# A minibinder for a class I SAM-dependent methyltransferase

Our target was a class I SAM-dependent methyltransferase from the Bacteroidota/Chlorobiota group.

Target sequence: MDQEAYLSRSQEYKHYAKHENDIHDPAYRDFVAPCTTFVKAHIPKDRKGLDYGAGPGPVISAVLQEAGYSMVEYDPFFNPNVQVLDDSYDFVVCSEVAEHFHDVKGEFERLCRRVHPASRGNDGQGYILLMTRLWSHEIDFAHWHYRRDPTHVFIYHRDTMQWIAQWLGLELVLSESQFTVMRRWND

Starting binder sequence: MERKVVMELFRLDPDRLVRLEVDDDGTVYVLVIDVETGEVLEDEEIGSEDDPGETFEAALDYVR

Folding the sequences together gives this model.
């Protein structure tokens, strides 16, 4: 791995700051709708979520808070209180972040550890919700603009998500072109 | 021995597809493929589907 291919932390900050999202922008709210719709349909409103890598404009947190969910936000640049990562949550959202993981193994292990597992008597939790573009063989990978973004250090395929789920002992609930849901169950 | 693709990862620079394939015995191989030409640059045994965490960690060395 050539470390010079990755942006420095200062360069990453500048890159993300240029893409400040307006939490009221209807287009961005529509973009995140697969995730927010899933949460509203499958997770009781009294549950608590973590928005991991929330960014400067945490649209998903805003939408879910408006719907009545308790949301905690973490971002290494914009909300860097690492102590929130010592807690566990009923669900974890990771939107537009997984493609930036430099330590993919460590980050997915962390996501798994931060979610309360589901069980027969408590089945409204255990969700890990990922919004990241998946590559597929129908896409001309060499010319795909999504992979050419200098902050996208990993590109995922549906098969990658299946392997990660199997590796961590998670159920792969769904995996679509922009939205993947995994679920942790109690052993 | 036929192989099945079980995972694909990408290295940004230089642009490489990193692919894991498993054979009928459960042996996992890593292939490094030039994205522009499709040329297989590396094809090596790296693990077993019985040890998915260790195998995944080994695969990440090819993308870091």

Every structure here was computed, and every outcome is a prediction drawn from a modelled interface, with nothing measured.

## The helix and its surroundings

We began with two replacements in the binder, Glu36 to Arg in a loop and Phe56 to Ala in the helix. Our model suggested that the pair hindered recognition of the target. Glu36 had only grazed the target's Ala142 and Arg147, whereas Phe56 had nestled among its Val104, Lys105, Trp163 and Trp167. The variant could not be placed reliably. Losing the aromatic ring was a plausible cause, but we could not separate the two replacements.

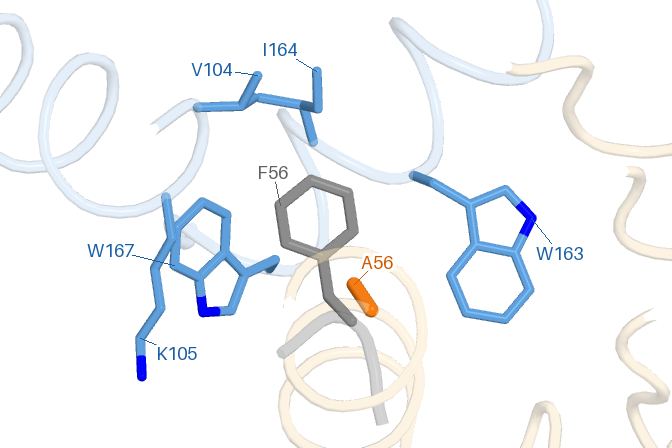
Phe56 to Ala near target Val104, Lys105, Trp163 and Trp167, with the old side chain gray, the new one orange and target residues blue. In every panel, a dashed line is a polar contact in that particular model; the text counts only contacts that most of the models share.

Pro52 to Trp, also in the helix, was expected to weaken binding. The compact proline had rested against the target's Trp163 and Trp167. With tryptophan there, no dependable bound arrangement emerged, perhaps because the site lacked room for another large ring.

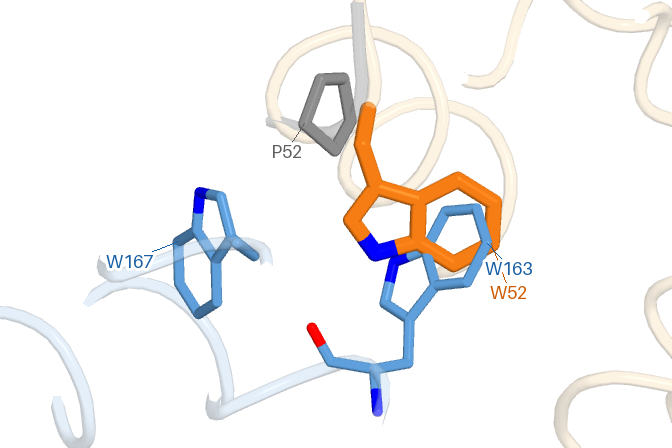
Pro52 to Trp, laid onto the earlier design's pose, beside target Trp163 and Trp167.

The binder bearing Leu20 to Ile, in the second strand, together with Glu36 to Arg was predicted to underperform the running best, still our starting design. Leu20 had merely brushed the target's Trp163, and the variant's placement was uncertain. Both variants with Arg36 had now fared worse, possibly through repulsion from the target's Arg147, though that replacement was never tried alone.

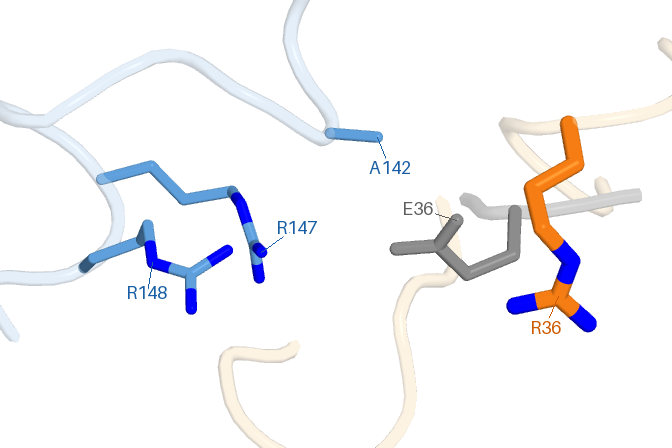
Glu36 to Arg near target Ala142, Arg147 and Arg148.

Back on the helix, our model suggested that Glu57 to Leu made little difference to recognition. Leucine kept the packing against the target's Lys105 and reached its Trp167. Meanwhile, binder Pro52 lost touch with that tryptophan, and binder Phe56 with the target's Val104 and Lys105. The gain and losses may have cancelled, and we kept the starting design.

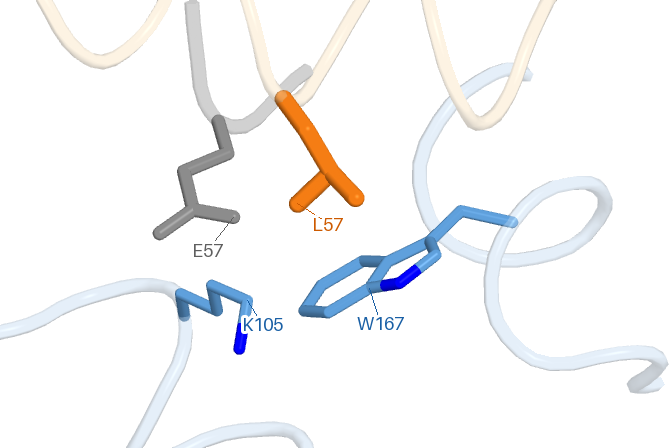
Glu57 to Leu beside target Lys105 and Trp167.

## The strands, their connecting loop and the helix proline

Glu8 to Arg, in the first strand, was expected to improve binding greatly. Glutamate had packed against the target's Trp135 and made a backbone hydrogen bond with its Thr160. Arginine kept both, and added packing with the target's His157, a hydrogen bond to His137 and a salt bridge with Asp159. Binder Pro52 also gained a backbone hydrogen bond with target Trp163. A long, positive side chain probably suited the nearby aspartate much better than another acid did. This variant became the running best.

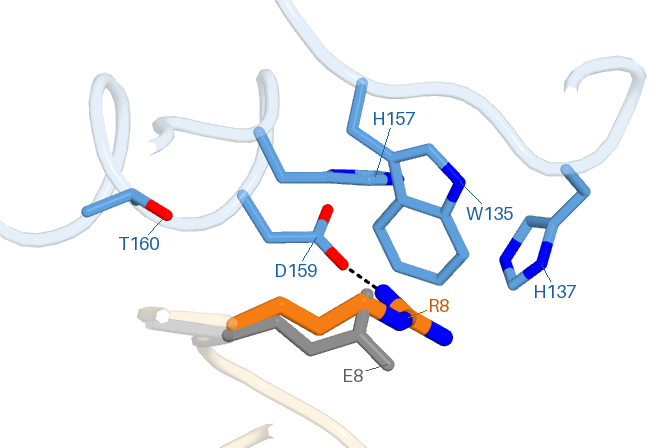
Glu8 to Arg among target Trp135, His137, His157, Asp159 and Thr160.

The binder bearing Pro14 to Leu, in the loop after that strand, outperformed the running best in the prediction. Neither residue made lasting contact with the target, so we had to look elsewhere. Binder Arg8 gained packing and a backbone hydrogen bond with target Asp159, while binder Leu12 and Leu60 lost contact with target Pro150 and Val104, respectively. Removing proline's backbone constraint may have let the strand settle differently. We carried Leu14 forward with Arg8.

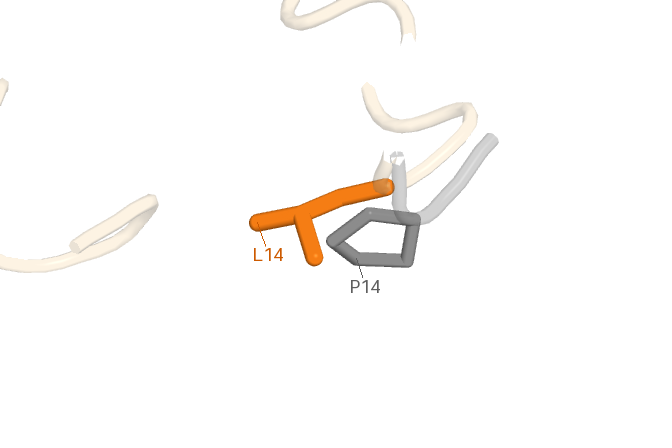
Pro14 to Leu, with no target residue close enough to be drawn.

Our model suggested that Arg11 to His, in the first strand, severely hindered recognition. Arginine had lain against the target's Phe154, but histidine only skimmed its Asp2. Binder Arg8 also lost its newly gained contacts with target Asp159. Arginine's long side chain may have helped hold the strand in position.

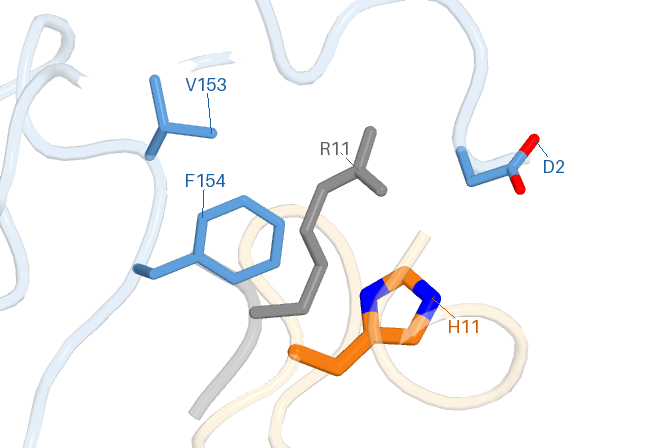
Arg11 to His near target Asp2, Val153 and Phe154.

Asp15 to Glu, in the second strand, was expected to weaken binding sharply. Both acids formed a salt bridge with the target's Arg147, so the contacts did not explain the result. Keeping the charge was evidently not enough, and Asp15 stayed.

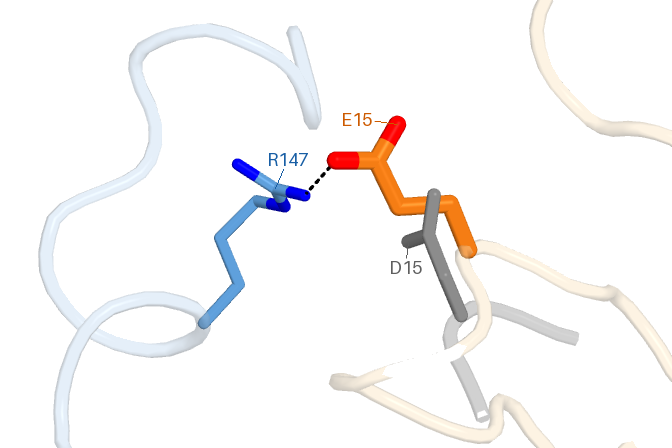
Asp15 to Glu beside target Arg147.

The binder bearing Pro52 to Phe was predicted to fall far behind the running best. Proline had offered packing against the target's Trp163 and Trp167, plus the backbone hydrogen bond with Trp163. With phenylalanine, the model could not settle on how the binder sat. As with tryptophan earlier, a bulky ring may have crowded this part of the helix.

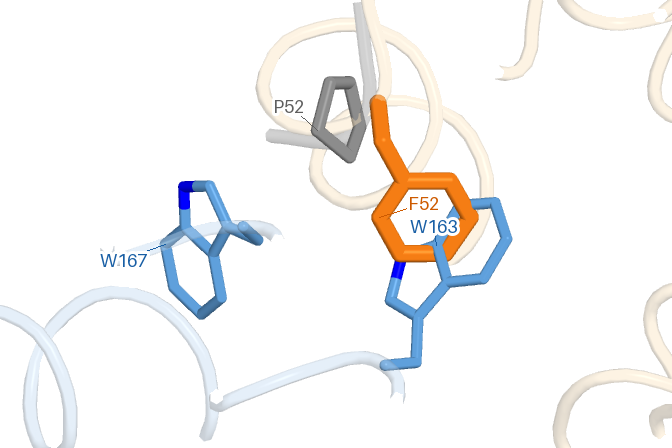
Pro52 to Phe, laid onto the earlier design's pose, beside target Trp163 and Trp167.

## Around the target's Arg147 and Lys105

Our model suggested that Leu12 to Phe, in the binder's loop, left recognition essentially unchanged. Leucine had packed against the target's Arg147 and His152, with a hydrogen bond between its backbone and that of target Val153. Phenylalanine preserved all this and added packing with the target's Arg148 and Val153. Touching more of this surface brought no predicted benefit, so the variant was set aside.

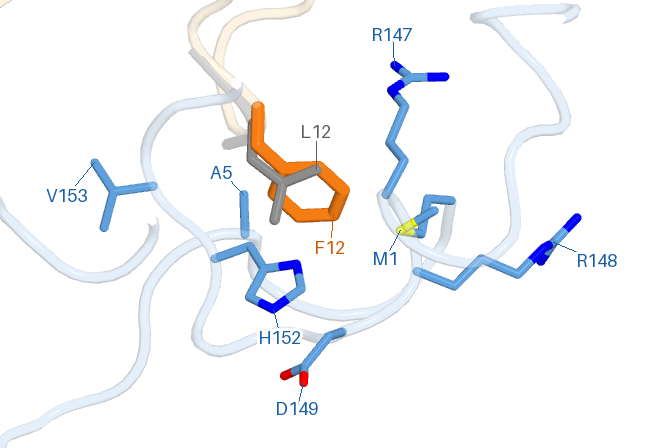
Leu12 to Phe among target Arg147, Arg148, His152 and Val153.

Phe10 to Tyr, in the first strand, combined with Leu12 to Asn, was expected to improve binding. Tyrosine retained the packing against the target's Phe141, Arg147 and Ile155 and the backbone pairing with Ile155, and added a hydrogen bond to Arg147. Asparagine still paired with target Val153 and packed against Arg147, and it now hydrogen-bonded to the target backbone at Arg147, Asp149 and His152. Well-placed polar groups seemed to suit this region, although neither replacement could claim the gain alone. Both entered the running best.

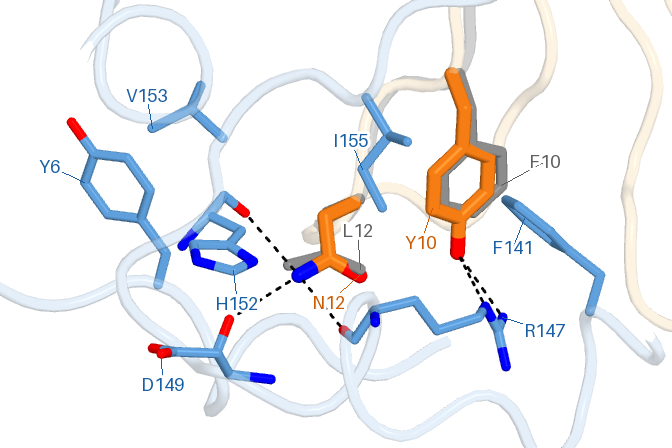
Phe10 to Tyr and Leu12 to Asn among target Phe141, Arg147, Asp149, His152, Val153 and Ile155.

The binder bearing Glu57 to Asp was predicted to perform like the running best. By now, this helix glutamate had a salt bridge with the target's Lys105. The shorter aspartate lost the bridge but kept the packing. Together with the earlier leucine variant, this suggested a tolerant position where charge contributed little. We retained Glu57.

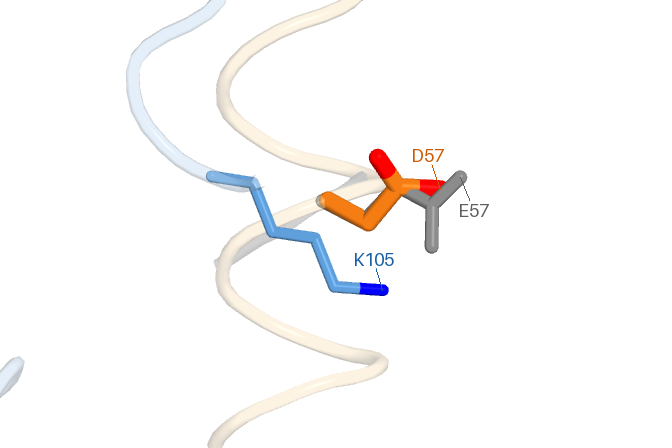
Glu57 to Asp beside target Lys105.

Our model suggested that Asn12 to Ser together with Phe56 to Tyr strongly hindered recognition. Serine bonded to the target backbone at His152 and Val153, but lacked asparagine's bonds to Arg147 and Asp149. Phe56 had sat among the target's Val104, Lys105, Trp163, Ile164 and Trp167. Of these, tyrosine kept only Trp163, and it picked up packing and a hydrogen bond with target Gln166. Contacts shifted elsewhere too, with binder Pro52 losing its backbone hydrogen bond. A hydroxyl may have been unwelcome in that largely nonpolar pocket, but either replacement could have driven the decline.

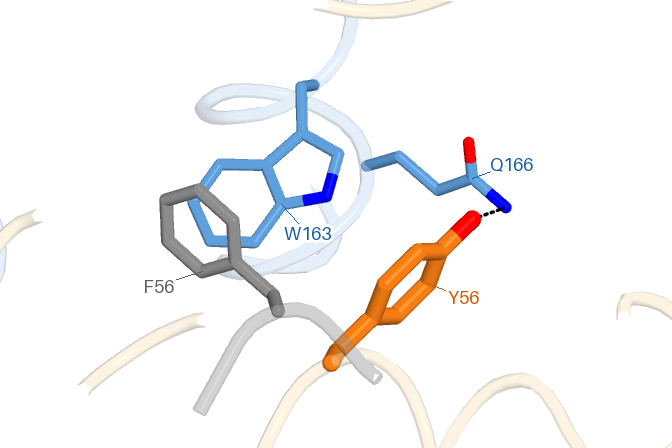
Phe56 to Tyr near target Trp163 and Gln166, with the old binder laid onto the new pose.

Asn12 to Trp, on its own, was expected to weaken binding substantially. Tryptophan kept the backbone pairing with target Val153 and leaned on the target's Arg148, Pro150 and His152, but asparagine's other hydrogen bonds disappeared. Packing apparently could not substitute for a small amide matched to the target's backbone.

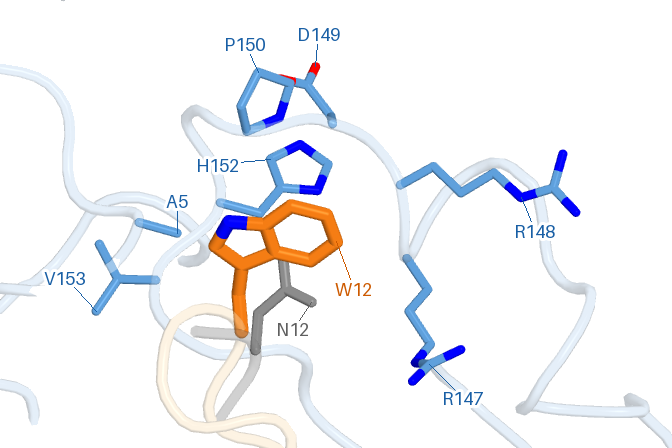
Asn12 to Trp among target Arg147, Arg148, Asp149, Pro150, His152 and Val153.

## Around the target's Thr160 and Trp163

The binder bearing Arg8 to Tyr was predicted to underperform the running best by a wide margin. Tyrosine still met the target's Trp135, His157 and Thr160, but every contact with its Asp159 vanished. Next door, binder Leu9 lost its packing against target Phe154, Tyr156 and Thr160. Gains elsewhere, including a salt bridge from binder Glu36 to target Arg147, did not compensate. Again, the positive charge at position 8 appeared to matter.

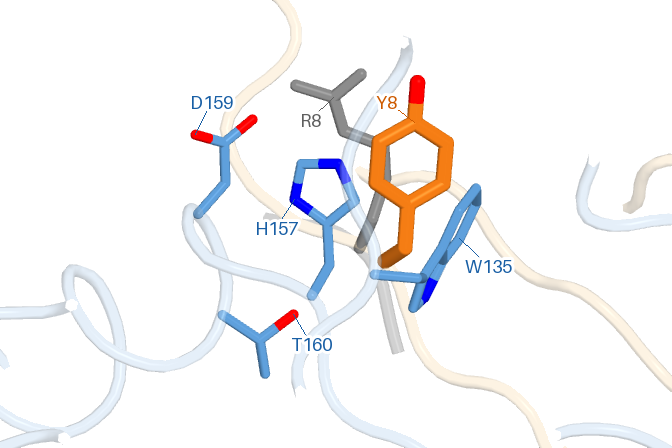
Arg8 to Tyr among target Trp135, His157, Asp159 and Thr160.

Earlier along the first strand, our model suggested that Val6 to Asn hindered recognition. Both residues touched the target's Trp163, but binder Arg8, Leu9 and Phe56 lost packing with target Asp159, Thr160 and Ile164, respectively. Valine is nonpolar and favors strands, so it may have supported this region better than asparagine could.

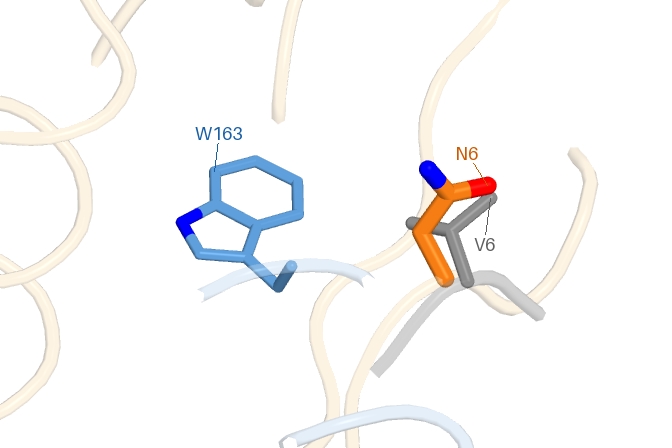
Val6 to Asn beside target Trp163.

Phe56 to Trp, in the helix, was expected to weaken binding. The larger ring stayed against the target's Val104, Lys105, Ile164 and Trp167, but traded its Trp163 for Thr160. This single replacement suggested that the pocket preferred phenylalanine's shape to extra aromatic surface.

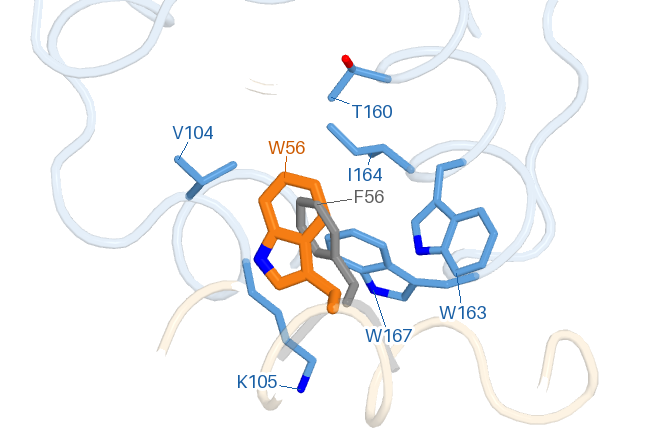
Phe56 to Trp among target Val104, Lys105, Thr160, Trp163, Ile164 and Trp167.

The binder bearing Leu9 to Arg, in the first strand, was predicted to fare much worse than the running best. Leucine had tucked against the target's Phe154, Tyr156 and Thr160, and the variant yielded no trustworthy complex. A likely explanation was the cost of burying a charge against this mostly aromatic patch.

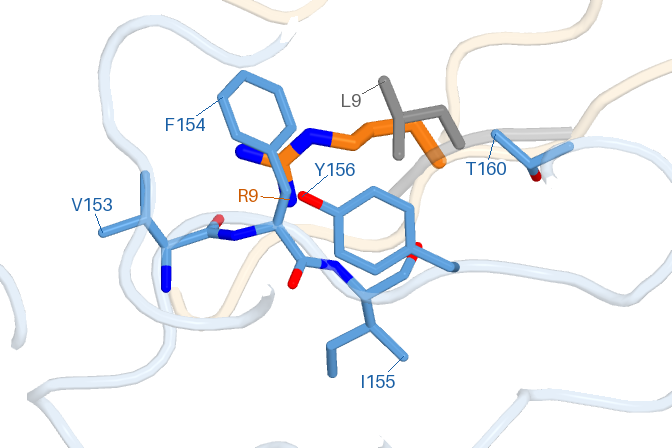
Leu9 to Arg, laid onto the earlier design's pose, near target Phe154, Tyr156 and Thr160.

## The whole interface

The best design overall carried Glu8 to Arg, Phe10 to Tyr, Leu12 to Asn and Pro14 to Leu. It was predicted to bind far better than the start, with a confidently modelled interface.

Final binder sequence: MERKVVMRLYRNDLDRLVRLEVDDDGTVYVLVIDVETGEVLEDEEIGSEDDPGETFEAALDYVR

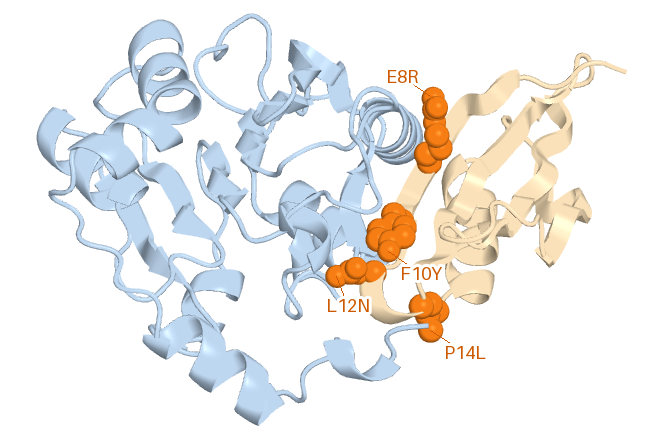
The final complex, with the target pale blue, the binder pale orange and side chains that differ from the start as orange spheres.

So what did this target want? The predictions favored a binder strand and loop that paired with the target backbone at Ile155 and Val153. Along that stretch, they favored a positive Arg8 facing target Asp159, nonpolar Val6 and Leu9 against the target's aromatic residues, and a long Arg11 over target Phe154. Tyr10 and Asn12 were favored as a pair, supplying hydrogen bonds around target Arg147. Nearby in the binder, leucine was preferred to proline at position 14, and the shorter acid at position 15.

On the binder's helix, the predictions favored compact Pro52 and nonpolar, aromatic Phe56 against the target's Trp163 and Trp167, while position 57 tolerated both replacements tried. They argued against large rings at position 52, tryptophan at 12 or 56, arginine at 9 and giving up the positive charge at 8. Bigger side chains alone were not rewarded, and even a replacement as conservative as aspartate to glutamate carried a large predicted cost.